A tryptophan on a loop near the target's C-terminus is the landmark of this site, flanked by both helices of a 90-residue minibinder. The target is the ribosomal protein S24/S35 mitochondrial conserved domain-containing protein from Allomyces macrogynus.

Target sequence: MTRINVFRNLKSTLTVVTRSNSIRAKEMQTLPLNLRPPTFRPDHWTKVLSLTGFSTDEHADRALGKIKAYDLPIPRDHRAKGYDPVKGKILAVAKALDEVKARGARLPPLTAQWERLDLKDVVKDQQMLWPAEVTHQVIPTKTPSYVKRIDEAWGEKAMTPASQ

Starting binder: MTAEELEREIAEYRRARREMIDLLFSLDDALDEGYRELMRRFAAGDDEGADALERELFRRQRAFEELNRTSRRFFERRAAELARERRALQ

From that tryptophan, Trp154, the binder runs across the target's Phe40–Asp43 loop to its Arg24 and the helix beginning at Ala25. Every structure and effect described here comes from a prediction model, and none is measured.

## Variant 1: R17F, R36L, E65D

The predicted binding outcome for R17F, R36L and E65D, compared with the starting binder, is a wash. On helix 1, Phe17 keeps target Trp154 and trades a salt bridge to Glu156 for contact with Met159, while position 36 still only grazes target Thr39. On helix 2, Asp65 withdraws from the like-charged target Asp43 but finds no partner. The changes are dropped.

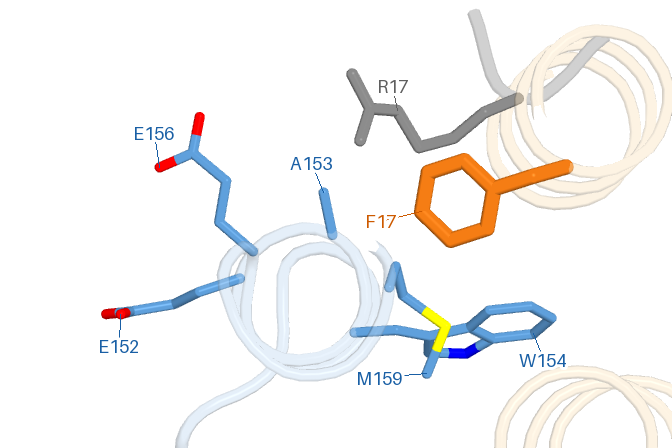
R17F, with the old side chain gray, the new one orange and target residues, including Trp154, Glu156 and Met159, blue. These views use one predicted model apiece and draw its polar contacts as dashes; the text counts only contacts that most of the models share.

## Variant 2: A79E

The model says A79E strengthens the interface. Ala79, on helix 2, hardly reaches target Met159, whereas glutamate rests against it, so length may matter more than charge. Elsewhere, binder Arg72 gains a salt bridge to target Asp151, and binder Phe25 meets target Arg149. This becomes the best design so far.

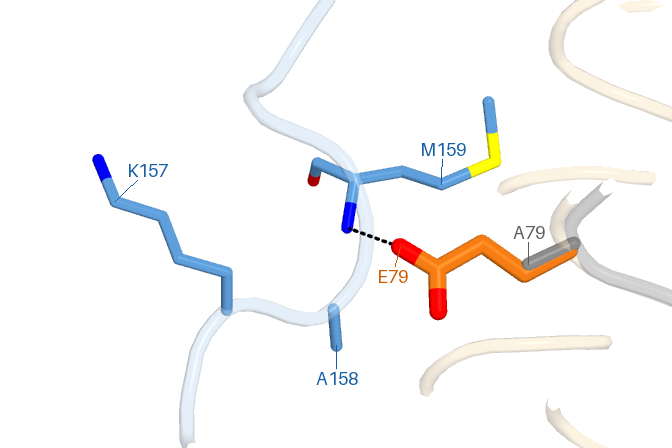
A79E near target Lys157, Ala158 and Met159, with the old binder laid onto the new pose.

## Variant 3: R86Y

The model suggests that R86Y leaves affinity where it was. Near the end of helix 2, a hydrogen bond to the backbone of target Thr160 gives way to contact with Pro161, apparently an even exchange. Arg86 stays.

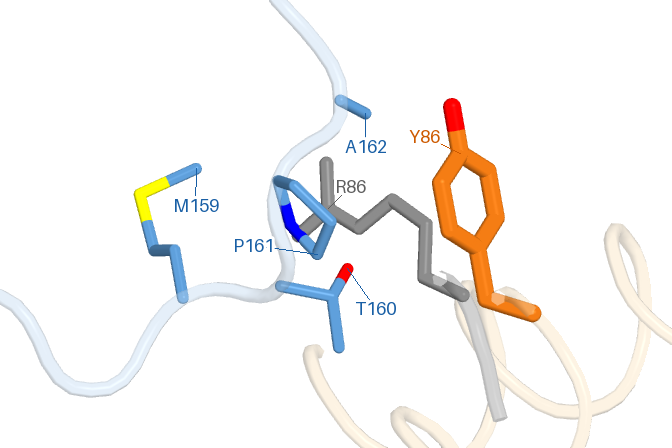
R86Y beside target Thr160 and Pro161.

## Variant 4: Y13W, Q61F, E66R

Against the best design so far, Y13W, Q61F and E66R come out even in predicted binding. Binder Trp13 adds target Ala158 to its Met159 contact, binder Phe61 extends from target Pro42 to Asp43, and position 66 remains unengaged. Binder Phe58 loses target Phe40, perhaps offsetting the additions. None is kept.

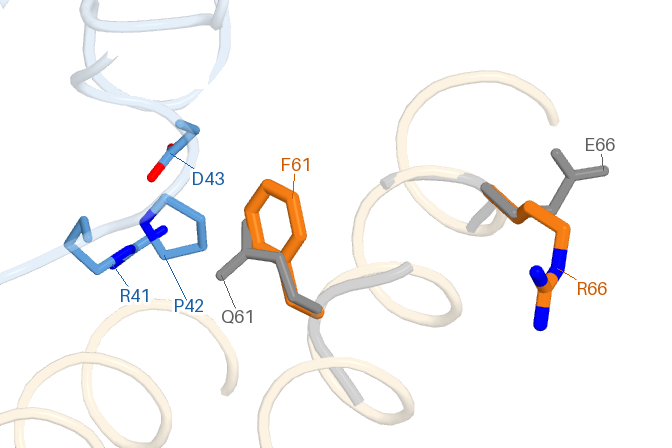
Q61F and E66R with target Arg41, Pro42 and Asp43.

## Variant 5: L82F

In the model, L82F leaves the interface about as strong as before. Leu82, late in helix 2, touches target Met159, while phenylalanine makes no lasting contact. That interaction therefore seems dispensable, though Leu82 is retained.

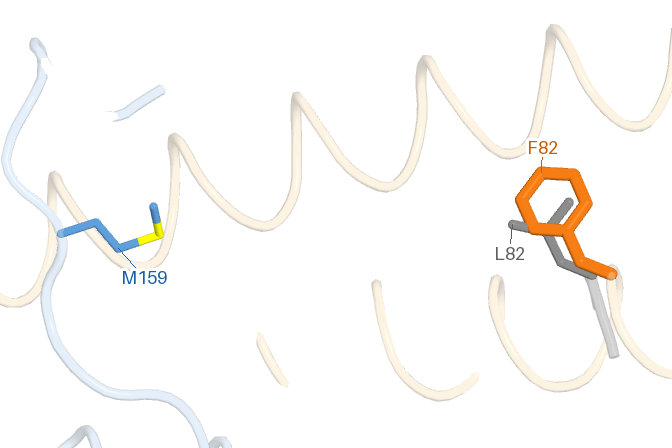
L82F and target Met159.

## Variant 6: D28N, S71I, R86W

D28N, S71I and R86W leave predicted affinity lower than before. Asp28, on helix 1, forms salt bridges with target Arg41 and Arg149; neutral asparagine instead hydrogen-bonds to Arg41 and touches Lys148. Binder Ile71 still meets target Trp154, and binder Trp86 exchanges the target's Thr160 backbone for Gln164. Lost charge pairing is a plausible cause, but no change is isolated. All are discarded.

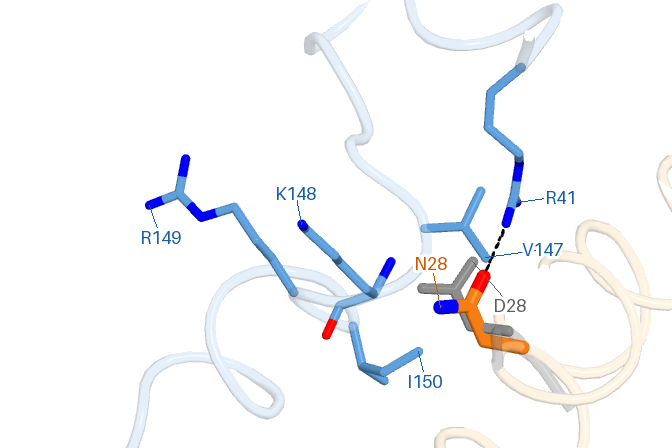
D28N among target Arg41, Lys148 and Arg149.

## Variant 7: Q61L

The computed binding outcome for Q61L is a gain. Leucine at this helix 2 position keeps target Pro42 and adds Asp43. Binder Leu31 also reaches target Arg41, although binder Phe58 loses its contacts with that loop. A compact nonpolar side chain may suit the proline ring better than a polar amide does. Q61L joins A79E in the best design so far.

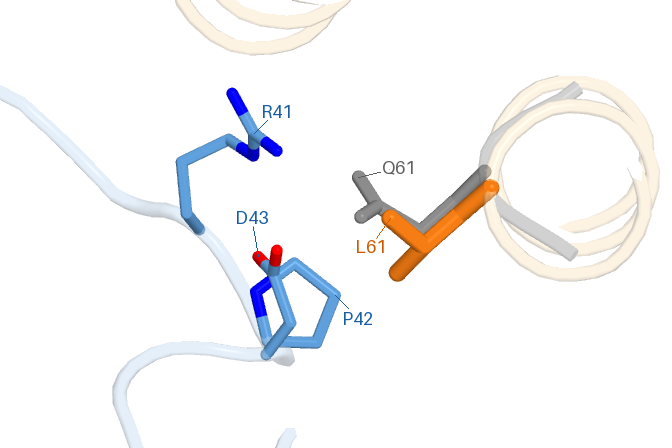
Q61L beside target Arg41, Pro42 and Asp43.

## Variant 8: E54Q

The model says E54Q weakens the interface severely. Glu54, on helix 2, lies against target Arg24, pairs with its charge and accepts a hydrogen bond from the Ala25 backbone. Glutamine holds none of these, and salt bridges from binder Asp51 to target Arg24 and from binder Asp28 and Asp29 to target Arg149 also vanish. Since size hardly changes, the negative charge is probably what matters. Glu54 stays.

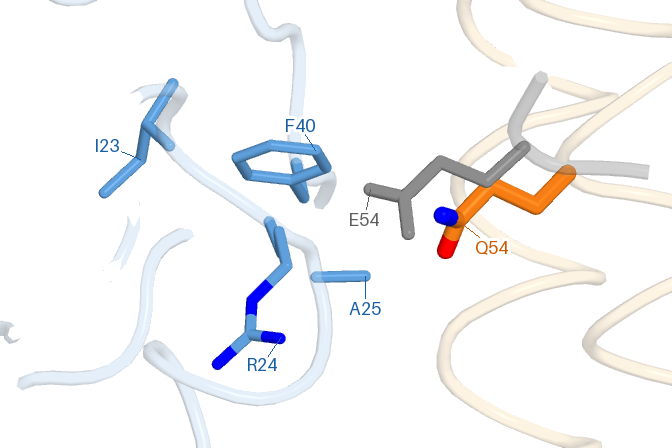
E54Q with target Arg24, Ala25 and Phe40.

## Variant 9: F75D

F75D leaves expected affinity roughly unchanged. Both side chains contact target Trp154 from helix 2. Replacing a ring with a small acid might seem costly, but the other binder residues around the tryptophan may provide enough cover. The change is not carried forward.

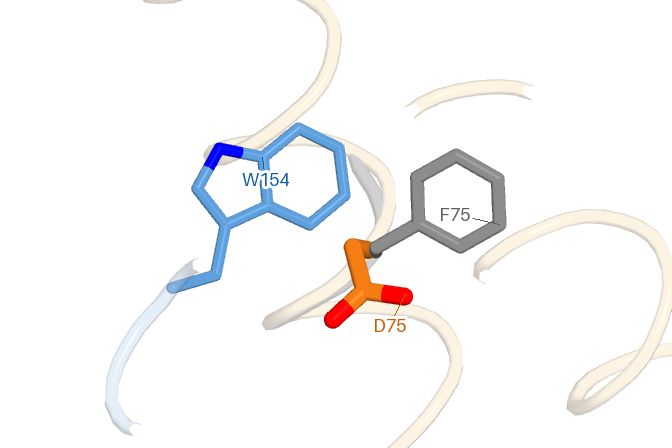
F75D beside target Trp154.

## Variant 10: D51N

For D51N, the predicted result is neither a gain nor a loss. The salt bridge from this helix 2 position to target Arg24 becomes a hydrogen bond. With binder Glu54 still pairing with that arginine, a neutral polar partner seems sufficient here. Asp51 remains.

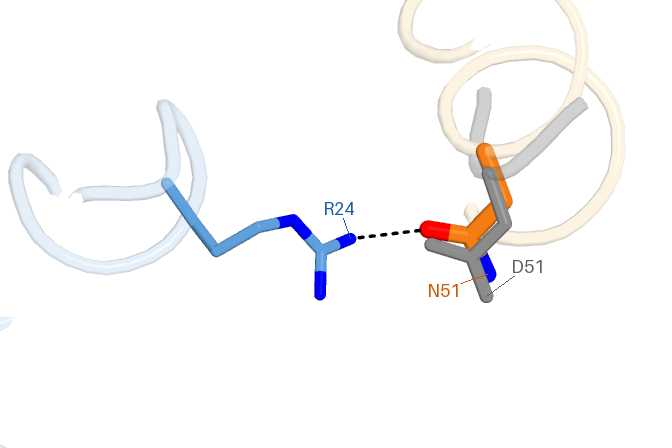
D51N and target Arg24.

## Variant 11: L24I, L61Y, L82S

According to the model, L24I, L61Y and L82S weaken the interface. Binder Ile24 keeps target Ile150 but loses Trp154, binder Tyr61 keeps target Asp43 but loses Pro42, and binder Ser82 lets go of target Met159. The binder also shifts, and its Ile10 and Arg14 lose contacts with the target's C-terminal loop. The loss cannot be assigned to one change, and the set is dropped.

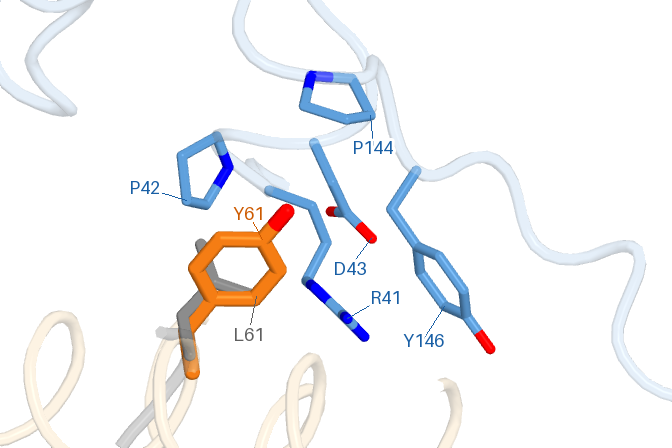
L61Y near target Pro42, Asp43, Pro144 and Tyr146.

## Variant 12: L82I

The model suggests that L82I leaves affinity as it was. Isoleucine preserves the nonpolar contact with target Met159, and binder Arg14 parts from target Pro161 at no evident cost. Leu82 stays.

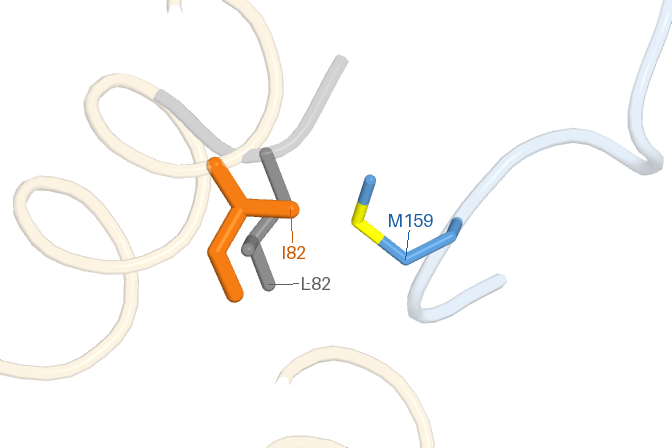
L82I beside target Met159.

## Variant 13: F42L, R60A, E65H

The predicted binding outcome for F42L, R60A and E65H is a gain. Leu42, on helix 1, covers target Ala25 and Lys26 as phenylalanine does, and position 60 has no stable contact either way. Where binder Glu65 sits near the like charge of target Asp43, histidine hydrogen-bonds to that acid and touches target Pro144 and Val147.

Turning repulsion into a hydrogen bond is a likely explanation, although E65H is not tested alone. The gain comes despite binder Asp28 and Asp29 losing their salt bridges to target Arg149. All three changes enter the best design so far.

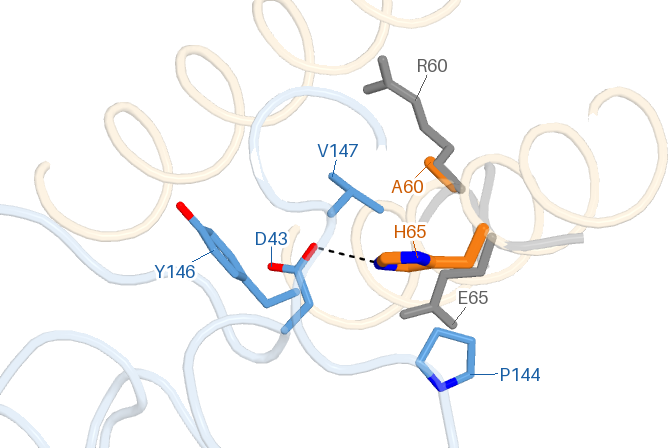
E65H and R60A with target Asp43, Pro144, Tyr146 and Val147.

## Variant 14: E54F

The model says E54F greatly weakens the interface. A phenyl ring can replace neither the salt bridge to target Arg24 nor the hydrogen bond to the Ala25 backbone, which probably explains the loss. The binder cannot be placed reliably, so its new contacts are unknown. The change is rejected.

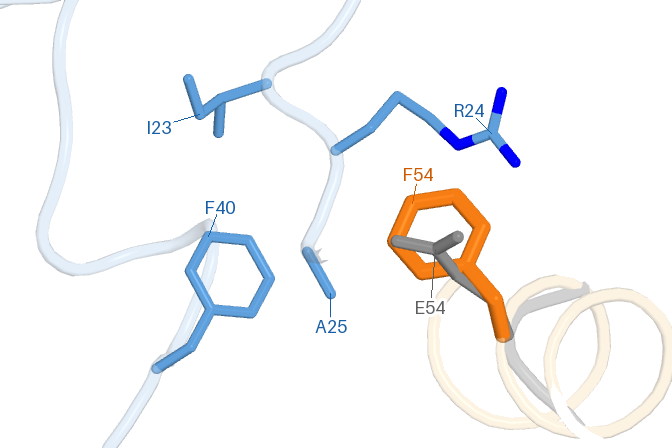
E54F laid onto the earlier design's pose, near target Arg24 and Ala25.

## Variant 15: L24F

L24F leaves modelled affinity about level. Like leucine, phenylalanine reaches from helix 1 to target Ile150 and Trp154, and binder Arg17 gains a hydrogen bond to the backbone of target Lys157. There seems to be room for a ring but no reward for it, so Leu24 remains.

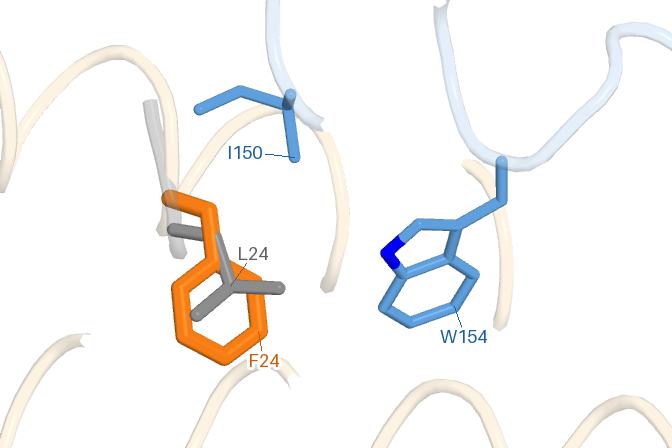
L24F with target Ile150 and Trp154.

## Variant 16: Y35L

Compared with the best design so far, Y35L is a predicted loss. From helix 1, leucine touches the same target residues as tyrosine: Phe40, Arg41 and Pro42. Those contacts alone do not explain the result, although a backbone hydrogen bond between binder Asp28 and target Arg41 disappears. The broad ring may fit this loop more fully. Tyr35 stays.

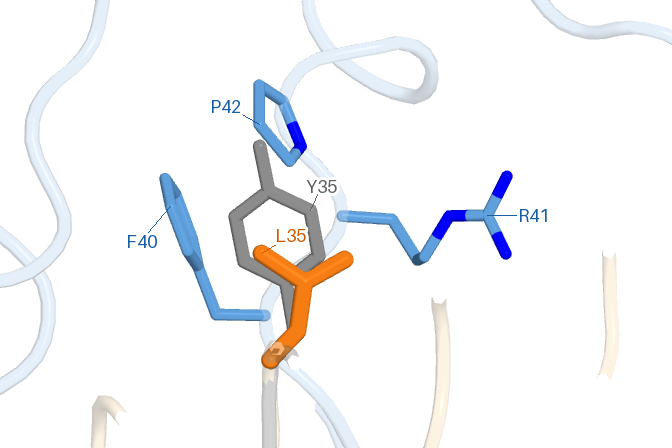
Y35L against target Phe40, Arg41 and Pro42.

## Variant 17: Y35R

In the model, Y35R weakens the interface drastically. Tyrosine's seat on the target's Phe40–Pro42 stretch gives way to no dependable binding arrangement. Arginine presumably both sacrifices the ring's fit and brings positive charge close to target Arg41. It is not kept.

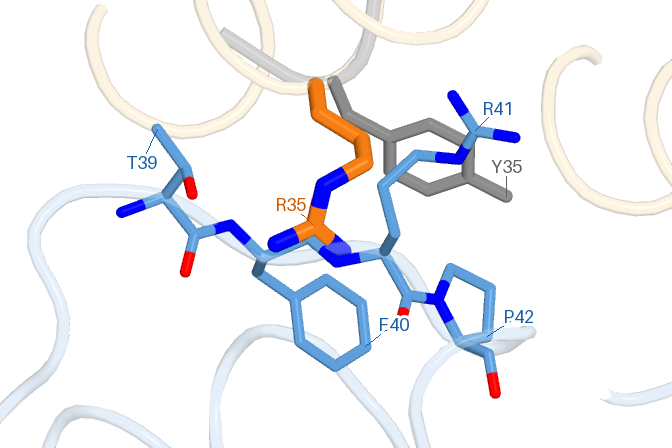
Y35R laid onto the earlier design's pose, beside target Phe40, Arg41 and Pro42.

## Variant 18: E54K

The model suggests that E54K leaves affinity far lower than before. Lysine puts a positive charge where glutamate engages target Arg24 and the Ala25 backbone, and no trustworthy placement emerges. Repulsion may contribute, but neutral replacements also fare badly, pointing to the missing carboxylate as the common cause. Glu54 is retained.

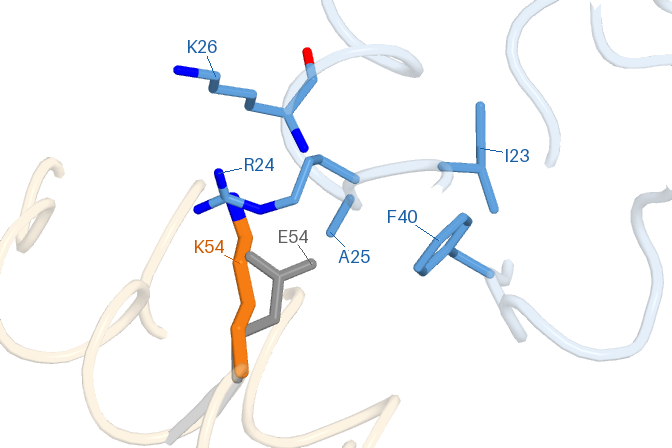
E54K laid onto the earlier design's pose, near target Arg24, Ala25 and Lys26.

## The resulting design

The best design overall carries F42L, R60A, Q61L, E65H and A79E. It is predicted to bind far better than the starting binder, with a confidently modelled interface.

Final binder: MTAEELEREIAEYRRARREMIDLLFSLDDALDEGYRELMRRLAAGDDEGADALERELFRALRAFHELNRTSRRFFERREAELARERRALQ

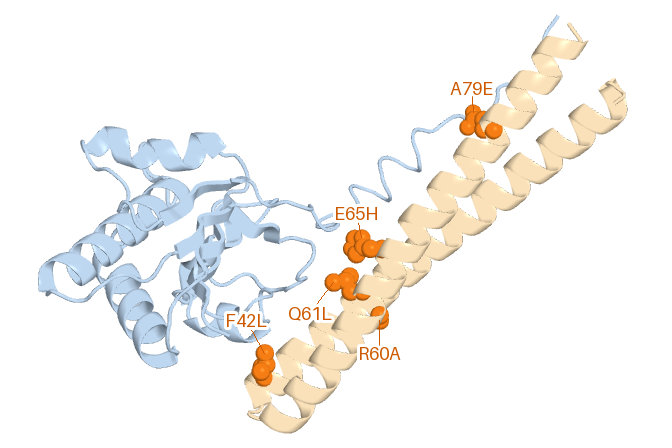
The whole final complex, with the target pale blue, the binder pale orange and side chains that differ from the start as orange spheres.

## What this target wants

The predictions most clearly favor glutamate at binder position 54, facing target Arg24 and the Ala25 backbone, and tyrosine at binder position 35, across target Phe40–Pro42. They also favor a compact nonpolar leucine at 61, against target Pro42, and glutamate at 79, long enough to reach target Met159. Support for histidine at 65, beside target Asp43, and an acid at 28, beside target Arg41, is less certain because it comes from combined changes.

Around target Trp154, the modelled binder keeps nonpolar cover from its Met20, Ile21 and Leu24. Binder positions 24, 51, 75, 82 and 86 tolerate the single changes tried, without predicted benefit. The predictions argue against removing the carboxylate at 54 or replacing the ring at 35, especially with a positive side chain, and more tentatively against neutralizing Asp28 or placing a binder acid close to target Asp43.